Client: How does a binder cover a site made mostly of aromatic and aliphatic side chains, with few polar groups to hold on to? My target is a BTB domain-containing protein from Amniota, and my starting design is an 81-residue minibinder.

Target: MACVACPRVGDSPFSSDKHAHLILAQMNKMRCGHNFCDVQLQVGEEAFKVHRLVLAASSPYFAALFTGGMKESSKDVVQILGVEAGIFQMLLDFIYTGIFTFVCYSE

Starting binder: MSITEAEQNRVKAAARFFGGSEDPLLEEKPTENGYVITLTMRMKKTGRIVRRRKSYKTKKQRERVLNELFAEALKIILENQ

Co-folded model of the target and the binder:
């Protein structure tokens, strides 16, 4: 299906400030419930079931990683080396929420 | 005090996964009245060096400063993808 044309004609196109955040929130709920996940990332002893599209859209690293891959079973397991699982969890949460959760005294 | 490997790895992971910068570095040095932490980043597209500095005196302030510098690093990285 072709993309809908941008409504740039006229003075005041409608837009919704909440639309993107609502969609992302639903994708995060799908992640937590393991719904529609199509790849598992192994980071040290931790495994993260996630959506290729969400990661590729938000991260050039994952865009490159997933663009060169074959279209296989949704059970692909990809090893992510060189990052601690806790740091990766924090970055993954940011990808799906736009929010960093700090362990220390940021509040 | 010195910057831990974990603290360095946080900014380095952000650059690795989001692009925009090469080899970010945190450095901490004492000052007359406390400490200063400097974030140094090389922008991938331009080669430009960006530095951000924040000072602190107490341990609680240090954690806040590190979090603020990480947030600034991420903002710069995302704006330069």
């Amino acid at each position: 299906m072709a993309c809908v044309a941008c409504p740039r004609v006229g003075d005041s196109p409608f837009s919704s400030d909440k639309h993107a955040h609502l969609i992302l929130a639903q994708m995060n709920k799908m992640r937590c419930g393991h719904n529609f996940c199509d790849v598992q990332l192994q980071v040290g002893e931790e495994a993260f079931k996630v959506h290729r599209l969400v990661l590729a859209a938000s991260s050039p690293y994952f865009a490159a990683l997933f663009t060169g891959g074959m279209k296989e079973s949704s059970k692909d397991v990809v090893q992510i080396l060189g990052v601690e699982a806790g740091i990766f969890q924090m970055l993954l949460d940011f990808i799906y929420t736009g929010i960093f959760t700090f362990v220390c005294y940021s509040e | 005090m010195s910057i831990t490997e974990a603290e360095q790895n946080r900014v380095k992971a952000a650059a690795r996964f989001f692009g925009g910068s090469e080899d970010p570095l945190l450095e901490e040095k004492p000052t007359e009245n406390g400490y200063v932490i400097t974030l140094t980043m090389r922008m991938k597209k331009t080669g430009r060096i960006v530095r951000r500095r924040k000072s602190y005196k107490t341990k609680k302030q240090r954690e806040r400063v590190l979090n603020e510098l990480f947030a600034e690093a991420l903002k710069i990285i995302l704006e330069n993808q």

Consultant: On the binder's first helix, F17 sits among target Y61, F62, I80, V83, F88 and L91, while binder F18 meets target F94 and I95. The second helix lies across target M90, F94, F100 and F102. All structures and binding effects here are computed predictions, untested by experiment.

Client: If binder mutation L74V is the only difference, does binding stay the same?

Consultant: No, it is predicted to increase. The shorter second-helix side chain still touches target F94 and F100, while binder F18 gains target L91 and binder N67 gains target M90. Less bulk may let the helices settle closer. This candidate becomes the running best.

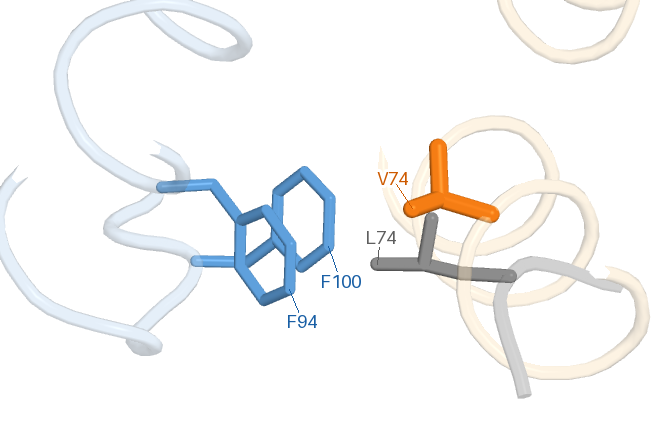
L74V beside target F94 and F100, with the old side chain gray, the new one orange and target residues blue. Dashes in these pictures mark polar contacts in a single prediction; the text goes by what most predictions agree on, which may be fewer bonds.

Client: Does R16H damage the interface?

Consultant: Yes, binding likely suffers greatly. This first-helix arginine hydrogen-bonds to target Y61 and the backbone of target L81, whereas histidine only rests against Y61. Binder R10 also loses its salt bridge to target E84.

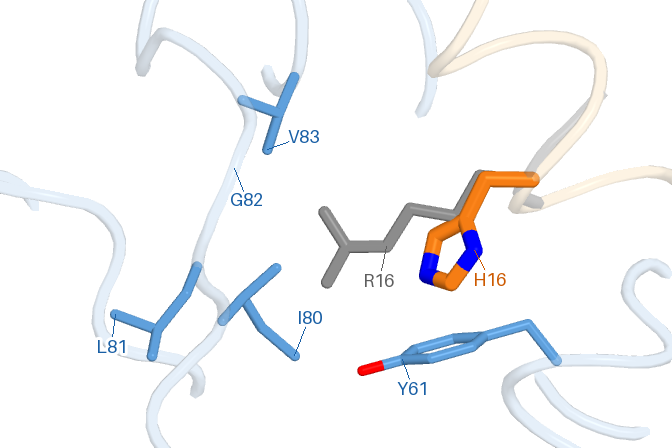
R16H near target Y61 and L81.

Client: What do F17Y, F18K and A71G do to affinity?

Consultant: They lower predicted affinity sharply, leaving no reliable bound arrangement. Binder F17 and F18 occupy oily sites, and A71 touches target F100 and F102. A buried hydroxyl, a buried charge or a helix-loosening glycine could each contribute.

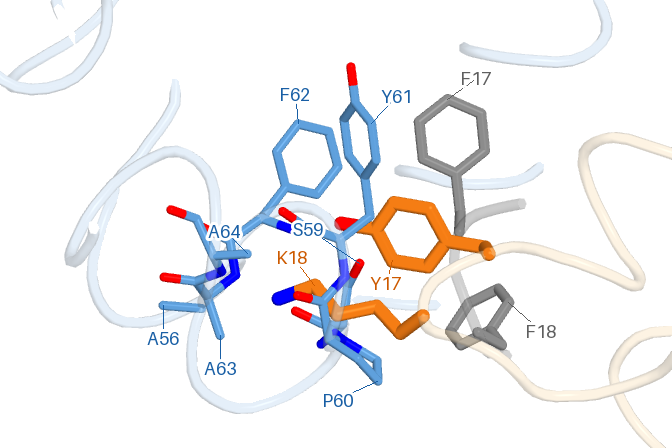
F17Y and F18K laid onto the earlier pose, near target S59, Y61 and F62.

Client: Relative to the running best, is the R16A candidate tighter or looser?

Consultant: Much looser, by prediction. Alanine only grazes target Y61 and cannot make arginine's hydrogen bonds to target Y61 and L81. New contacts elsewhere with target V83 and L91 apparently do not compensate.

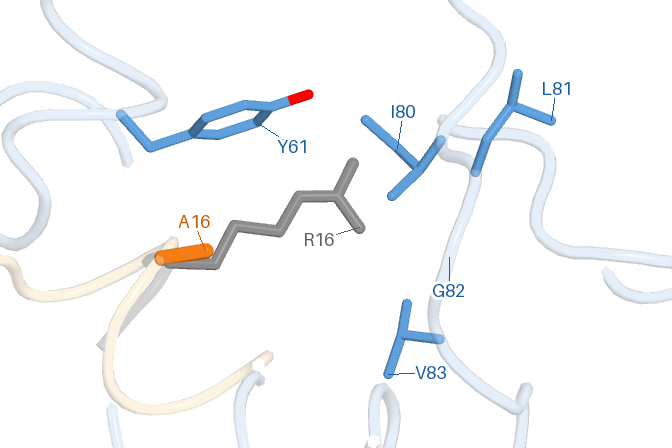
R16A near target Y61, L81 and V83.

Client: Up, down or flat: how do E63Q and N67D affect binding?

Consultant: Up, in the prediction. On the second helix, position 63 has no stable contact either way, and D67 keeps asparagine's contacts with target M90 and F102. Binder R64 newly reaches F102. Moving the negative charge along the helix may reposition that arginine, but neither mutation can be credited alone. Both carry forward.

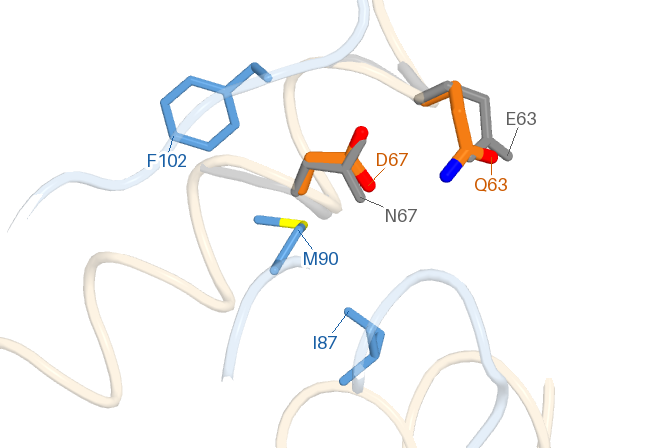
N67D and E63Q with target I87, M90 and F102.

Client: What is the expected outcome of R64T with K75V?

Consultant: Binding is likely impaired. Binder R64 lies against target F102, whereas threonine only brushes target Y105. Position 75 goes from no lasting contact to grazing target F100. Losing arginine's reach may be the cost.

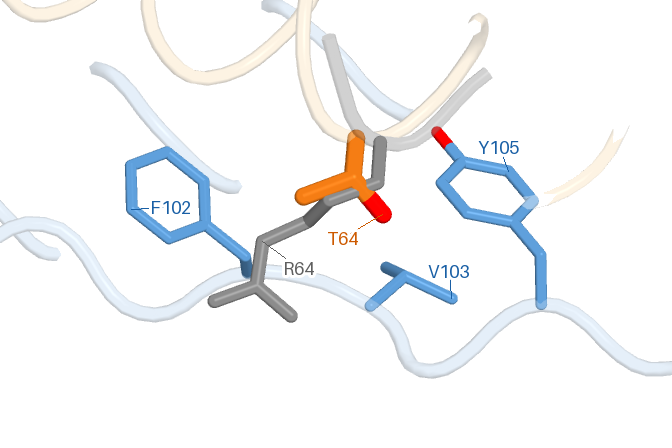
R64T near target F102 and Y105.

Client: With F18E, E68L and V74D as the only differences, does binding stay the same?

Consultant: No, it is predicted to fall steeply, and no dependable pose emerges. In the running best, binder F18 covers target L91 and F94, binder V74 covers target F94 and F100, and binder E68 touches target F102. Carboxylates at 18 and 74 would probably shed water without finding polar partners.

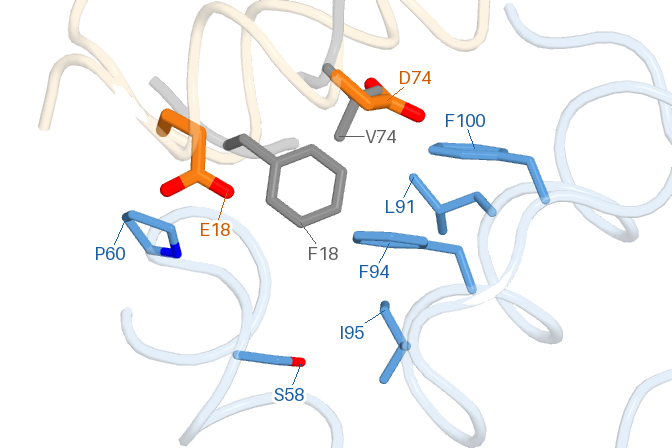
F18E and V74D laid onto the earlier pose, near target L91, F94 and F100.

Client: Can you tell me whether A71V harms the interface?

Consultant: Yes, binding likely suffers. Valine touches target F100 and F102 just as alanine does, but binder R64 loses target F102 and binder V74 loses target F94. The branched side chain may displace its neighbours in this setting.

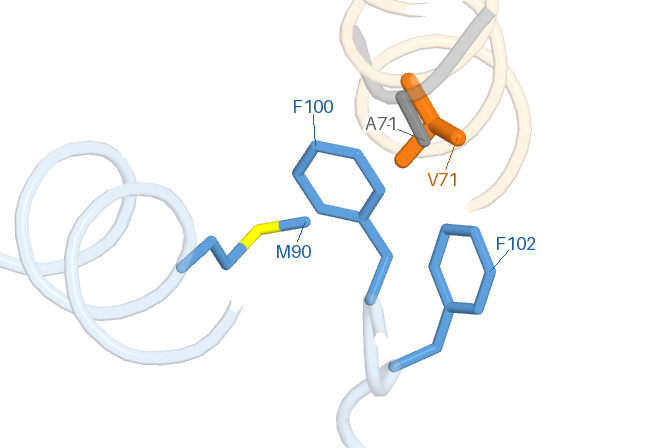
A71V beside target M90, F100 and F102.

Client: What do R16H, A71V and I77M together do to affinity?

Consultant: They raise predicted affinity, and all three join the running best. Binder H16 leans on target Y61 without arginine's hydrogen bonds, binder V71 keeps target F102 but not F100, and position 77 has no consistent contact before or after. Elsewhere, binder Q81 gains a hydrogen bond to the target S58 backbone, binder F70 gains target F102, and binder R10 moves from target E84 and I87 to M90.

R16H and A71V are each unfavorable alone, so their effects seem to depend on context. A small readjustment of the interface is plausible, but the contacts do not reveal what I77M contributes.

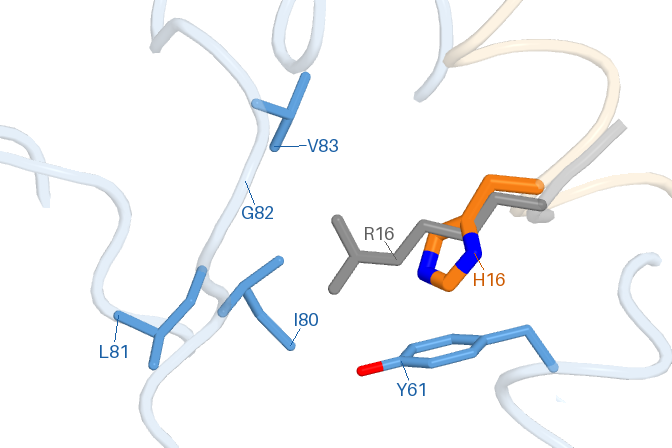
R16H with target Y61, I80 and L81.

Client: Is the candidate with A13L, H16F and D67N tighter or looser?

Consultant: Far looser, as modelled. Leucine makes fuller contact with target V83 and I87, and phenylalanine stays against target Y61. However, binder N67 lacks aspartate's hydrogen bond to target Y105, binder Q63 and R64 also leave that tyrosine, and binder F17 loses target I80. These losses may outweigh the added nonpolar surface.

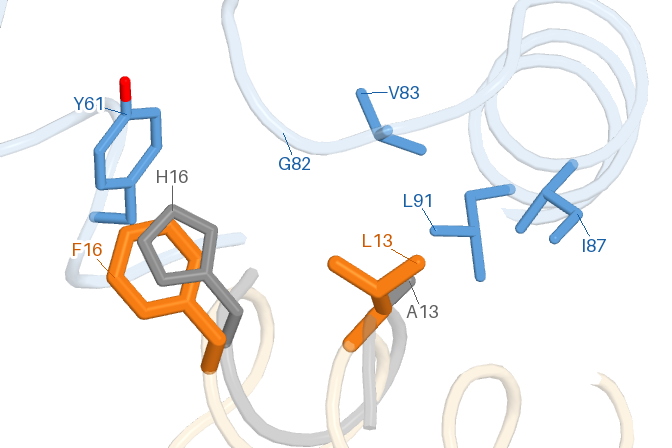
A13L and H16F near target Y61, V83 and I87.

Client: Does R10V send binding up, down or leave it flat?

Consultant: Down, by prediction. This first-helix position trades target M90 for I87, F100 and F102. Despite other gains around F102, binder F18 loses target L91 and binder R64 loses target Y105, suggesting a poorer overall fit.

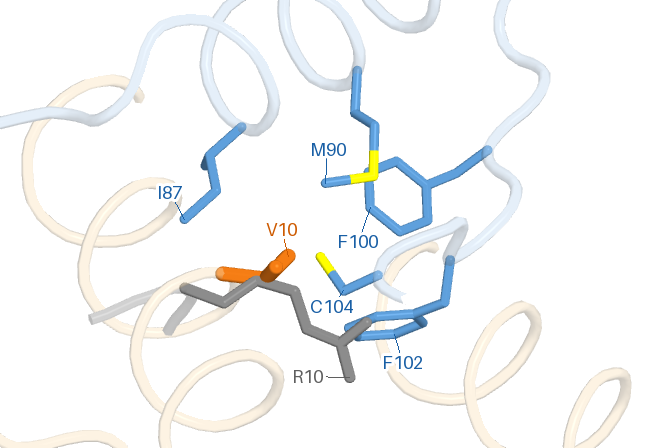
R10V among target I87, M90, F100 and F102.

Client: What should I expect from R10Y, A13V and Q81N?

Consultant: Binding is likely much impaired. Tyrosine keeps target M90 and adds I87, and valine meets target V83 and I87 more fully than alanine. The shorter binder N81 retains target P60 but loses the hydrogen bond to target S58, and contact with target Y105 thins. The mutations' separate shares are unknown.

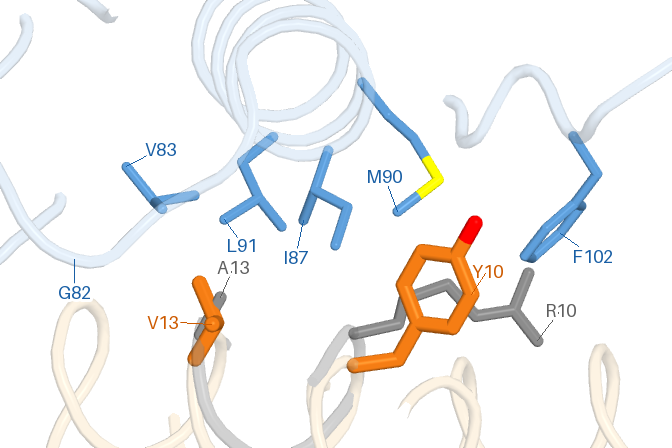
R10Y and A13V near target V83, I87 and M90.

Client: If only F17H and V71Y change, does binding hold?

Consultant: No, it is expected to drop heavily, with no trustworthy placement on the target. Histidine is smaller and more polar than binder F17, probably a poor match for the pocket around target F62, F88 and L91. Tyrosine may also crowd target F102, where binder V71 sits.

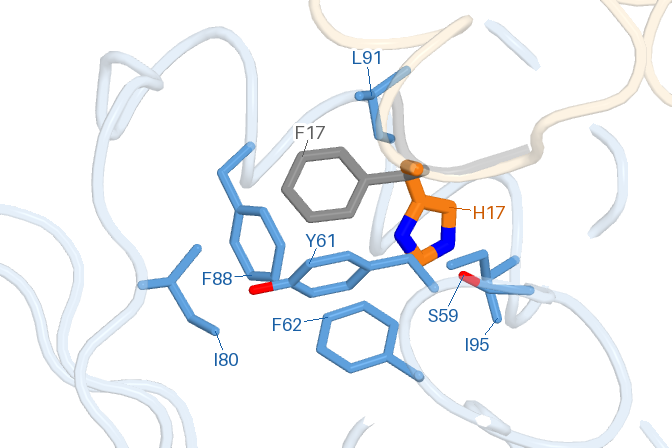
F17H laid onto the earlier pose, among target Y61, F62, F88 and L91.

Client: Do R10Y and R64I damage the interface?

Consultant: Yes, binding likely suffers badly. Tyrosine preserves arginine's contact with target M90, but isoleucine gives up target Y105. Binder Q63 loses Y105 too, and binder D67 no longer hydrogen-bonds to it, so this cluster may work as a unit.

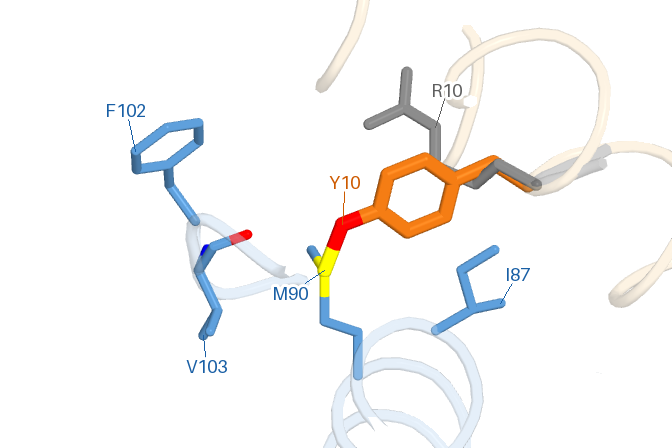
R10Y near target I87, M90 and F102.

Client: What happens to affinity with A14V and F17Y?

Consultant: Predicted affinity falls a long way. Binder position 14 only skims target L91 either way. Tyrosine keeps the backbone hydrogen bond to target S59 and most pocket contacts but loses target I80, and binder Q81 loses its bond to target S58. The pocket may tolerate a hydroxyl poorly, although F17Y is not isolated here.

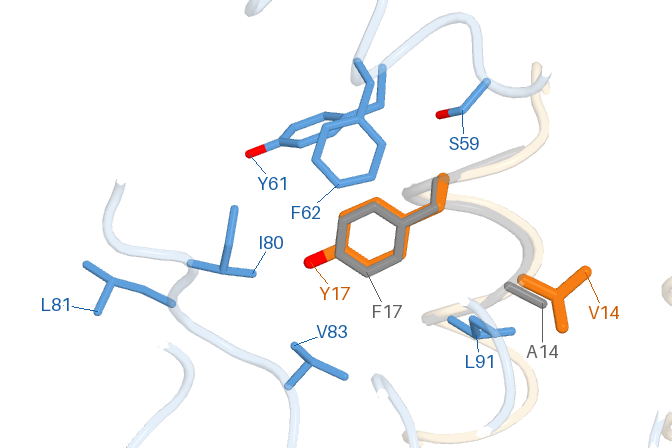
F17Y and A14V with target S59, Y61, I80 and L91.

Client: Is R10M a tighter or looser binder than the running best?

Consultant: Looser, in the model. Methionine keeps target M90 and adds I87, while binder R64 loses target Y105. As with valine, extra nonpolar contact here brings no benefit, and the local contacts do not explain why arginine does better.

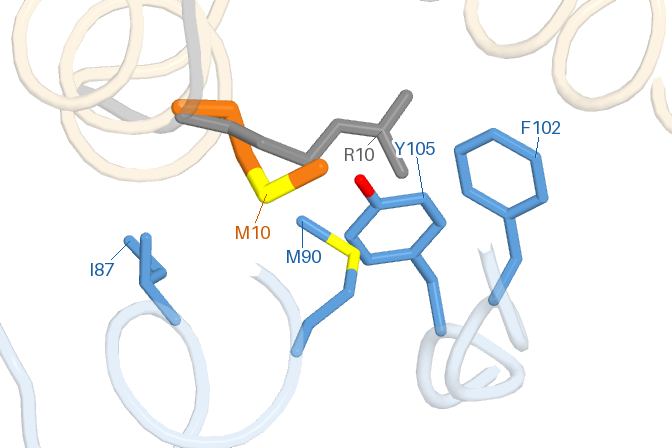
R10M near target I87, M90 and Y105.

Client: Up, down or flat for Q63Y, D67M and Q81F?

Consultant: Sharply down, by prediction. Binder positions 63 and 67 both leave target Y105, though methionine still touches target F102. Phenylalanine remains against target P60, but its side chain cannot hydrogen-bond to target S58. These edges of the site seem to suit polar partners.

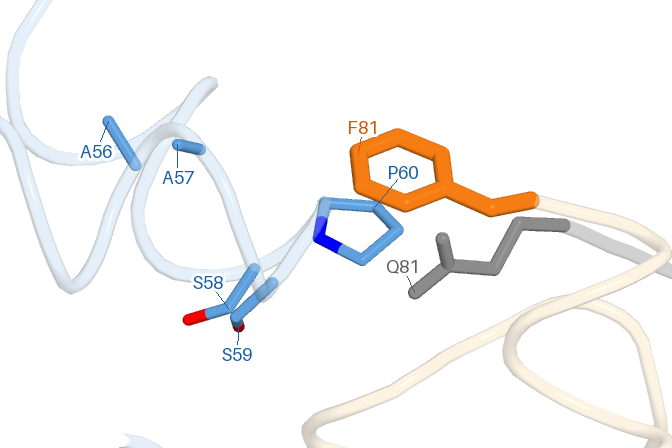
Q81F beside target S58, S59 and P60.

Client: What is the expected result of F17K, F18M and Q63R?

Consultant: Binding is likely severely impaired, and the model finds no convincing complex. Lysine would bring charge into binder F17's oily pocket, methionine removes the ring facing target L91, F94 and I95, and arginine replaces a partner of target Y105. Burying the lysine is a plausible cause, though not a proven one.

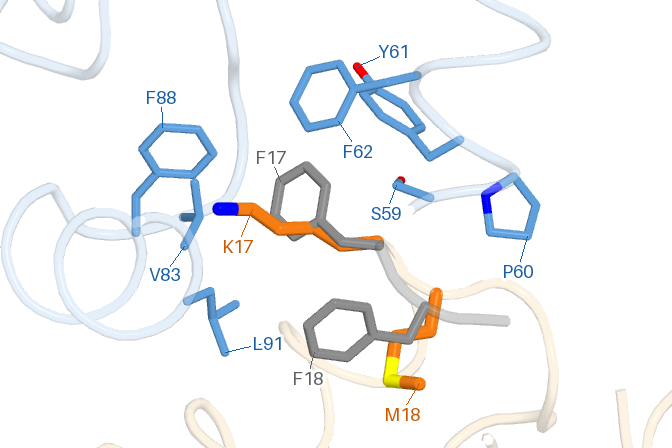
F17K and F18M laid onto the earlier pose, near target Y61, F62, F88 and L91.

Client: Would binding stay the same with A14V, F70M and V71A?

Consultant: No, it is predicted to decrease greatly, and the binder shifts position. Binder V14 now presses against target L91 and F100, but methionine loses phenylalanine's contact with target M90, and alanine leaves target F102 to graze F94 and F100. Binder Q63 and R64 lose target Y105. Adding bulk to one helix while trimming the other may tilt the binder.

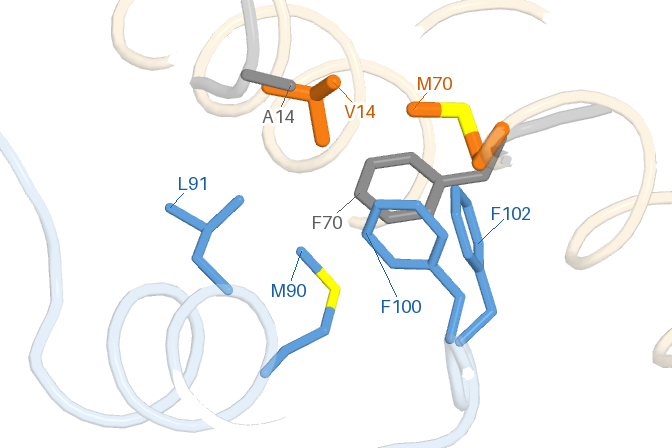
F70M and A14V, with the old binder laid onto the new pose, near target M90, L91, F100 and F102.

Client: Which design comes out best overall?

Consultant: The one carrying R16H, E63Q, N67D, A71V, L74V and I77M. It is predicted to bind far better than the start, with a confidently modelled interface.

Final binder: MSITEAEQNRVKAAAHFFGGSEDPLLEEKPTENGYVITLTMRMKKTGRIVRRRKSYKTKKQRQRVLDELFVEAVKIMLENQ

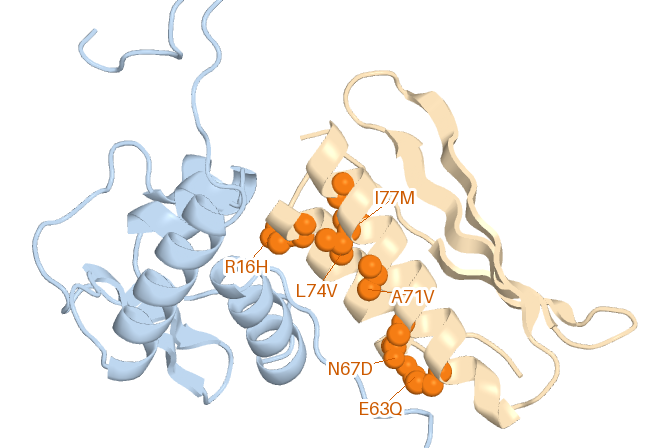
The final complex, with the target pale blue, the binder pale orange and side chains that differ from the start as orange spheres.

Client: So what does this target want from a binder?

Consultant: The predictions favor a nonpolar centre with polar edges. On the first helix, they favor phenylalanine at 17, in the pocket around target Y61, F62 and F88, and at 18, against target L91, F94 and I95. On the second, binder F70, V74 and L78 cover target M90, F94, F100 and F102, with valine preferred to leucine at 74.

At the edges, they favor binder Q63, R64 and D67 around target Y105, and binder Q81 reaching the target S58 backbone. Arginine at binder position 10 does better than valine or methionine. Binder H16 and V71 are favored only in the combination that includes M77, so they should be judged together.

The predictions argue against polar or charged replacements at binder positions 17, 18 and 74, and against trading edge hydrogen bonds for oily bulk, although both lessons rest on candidates with several mutations.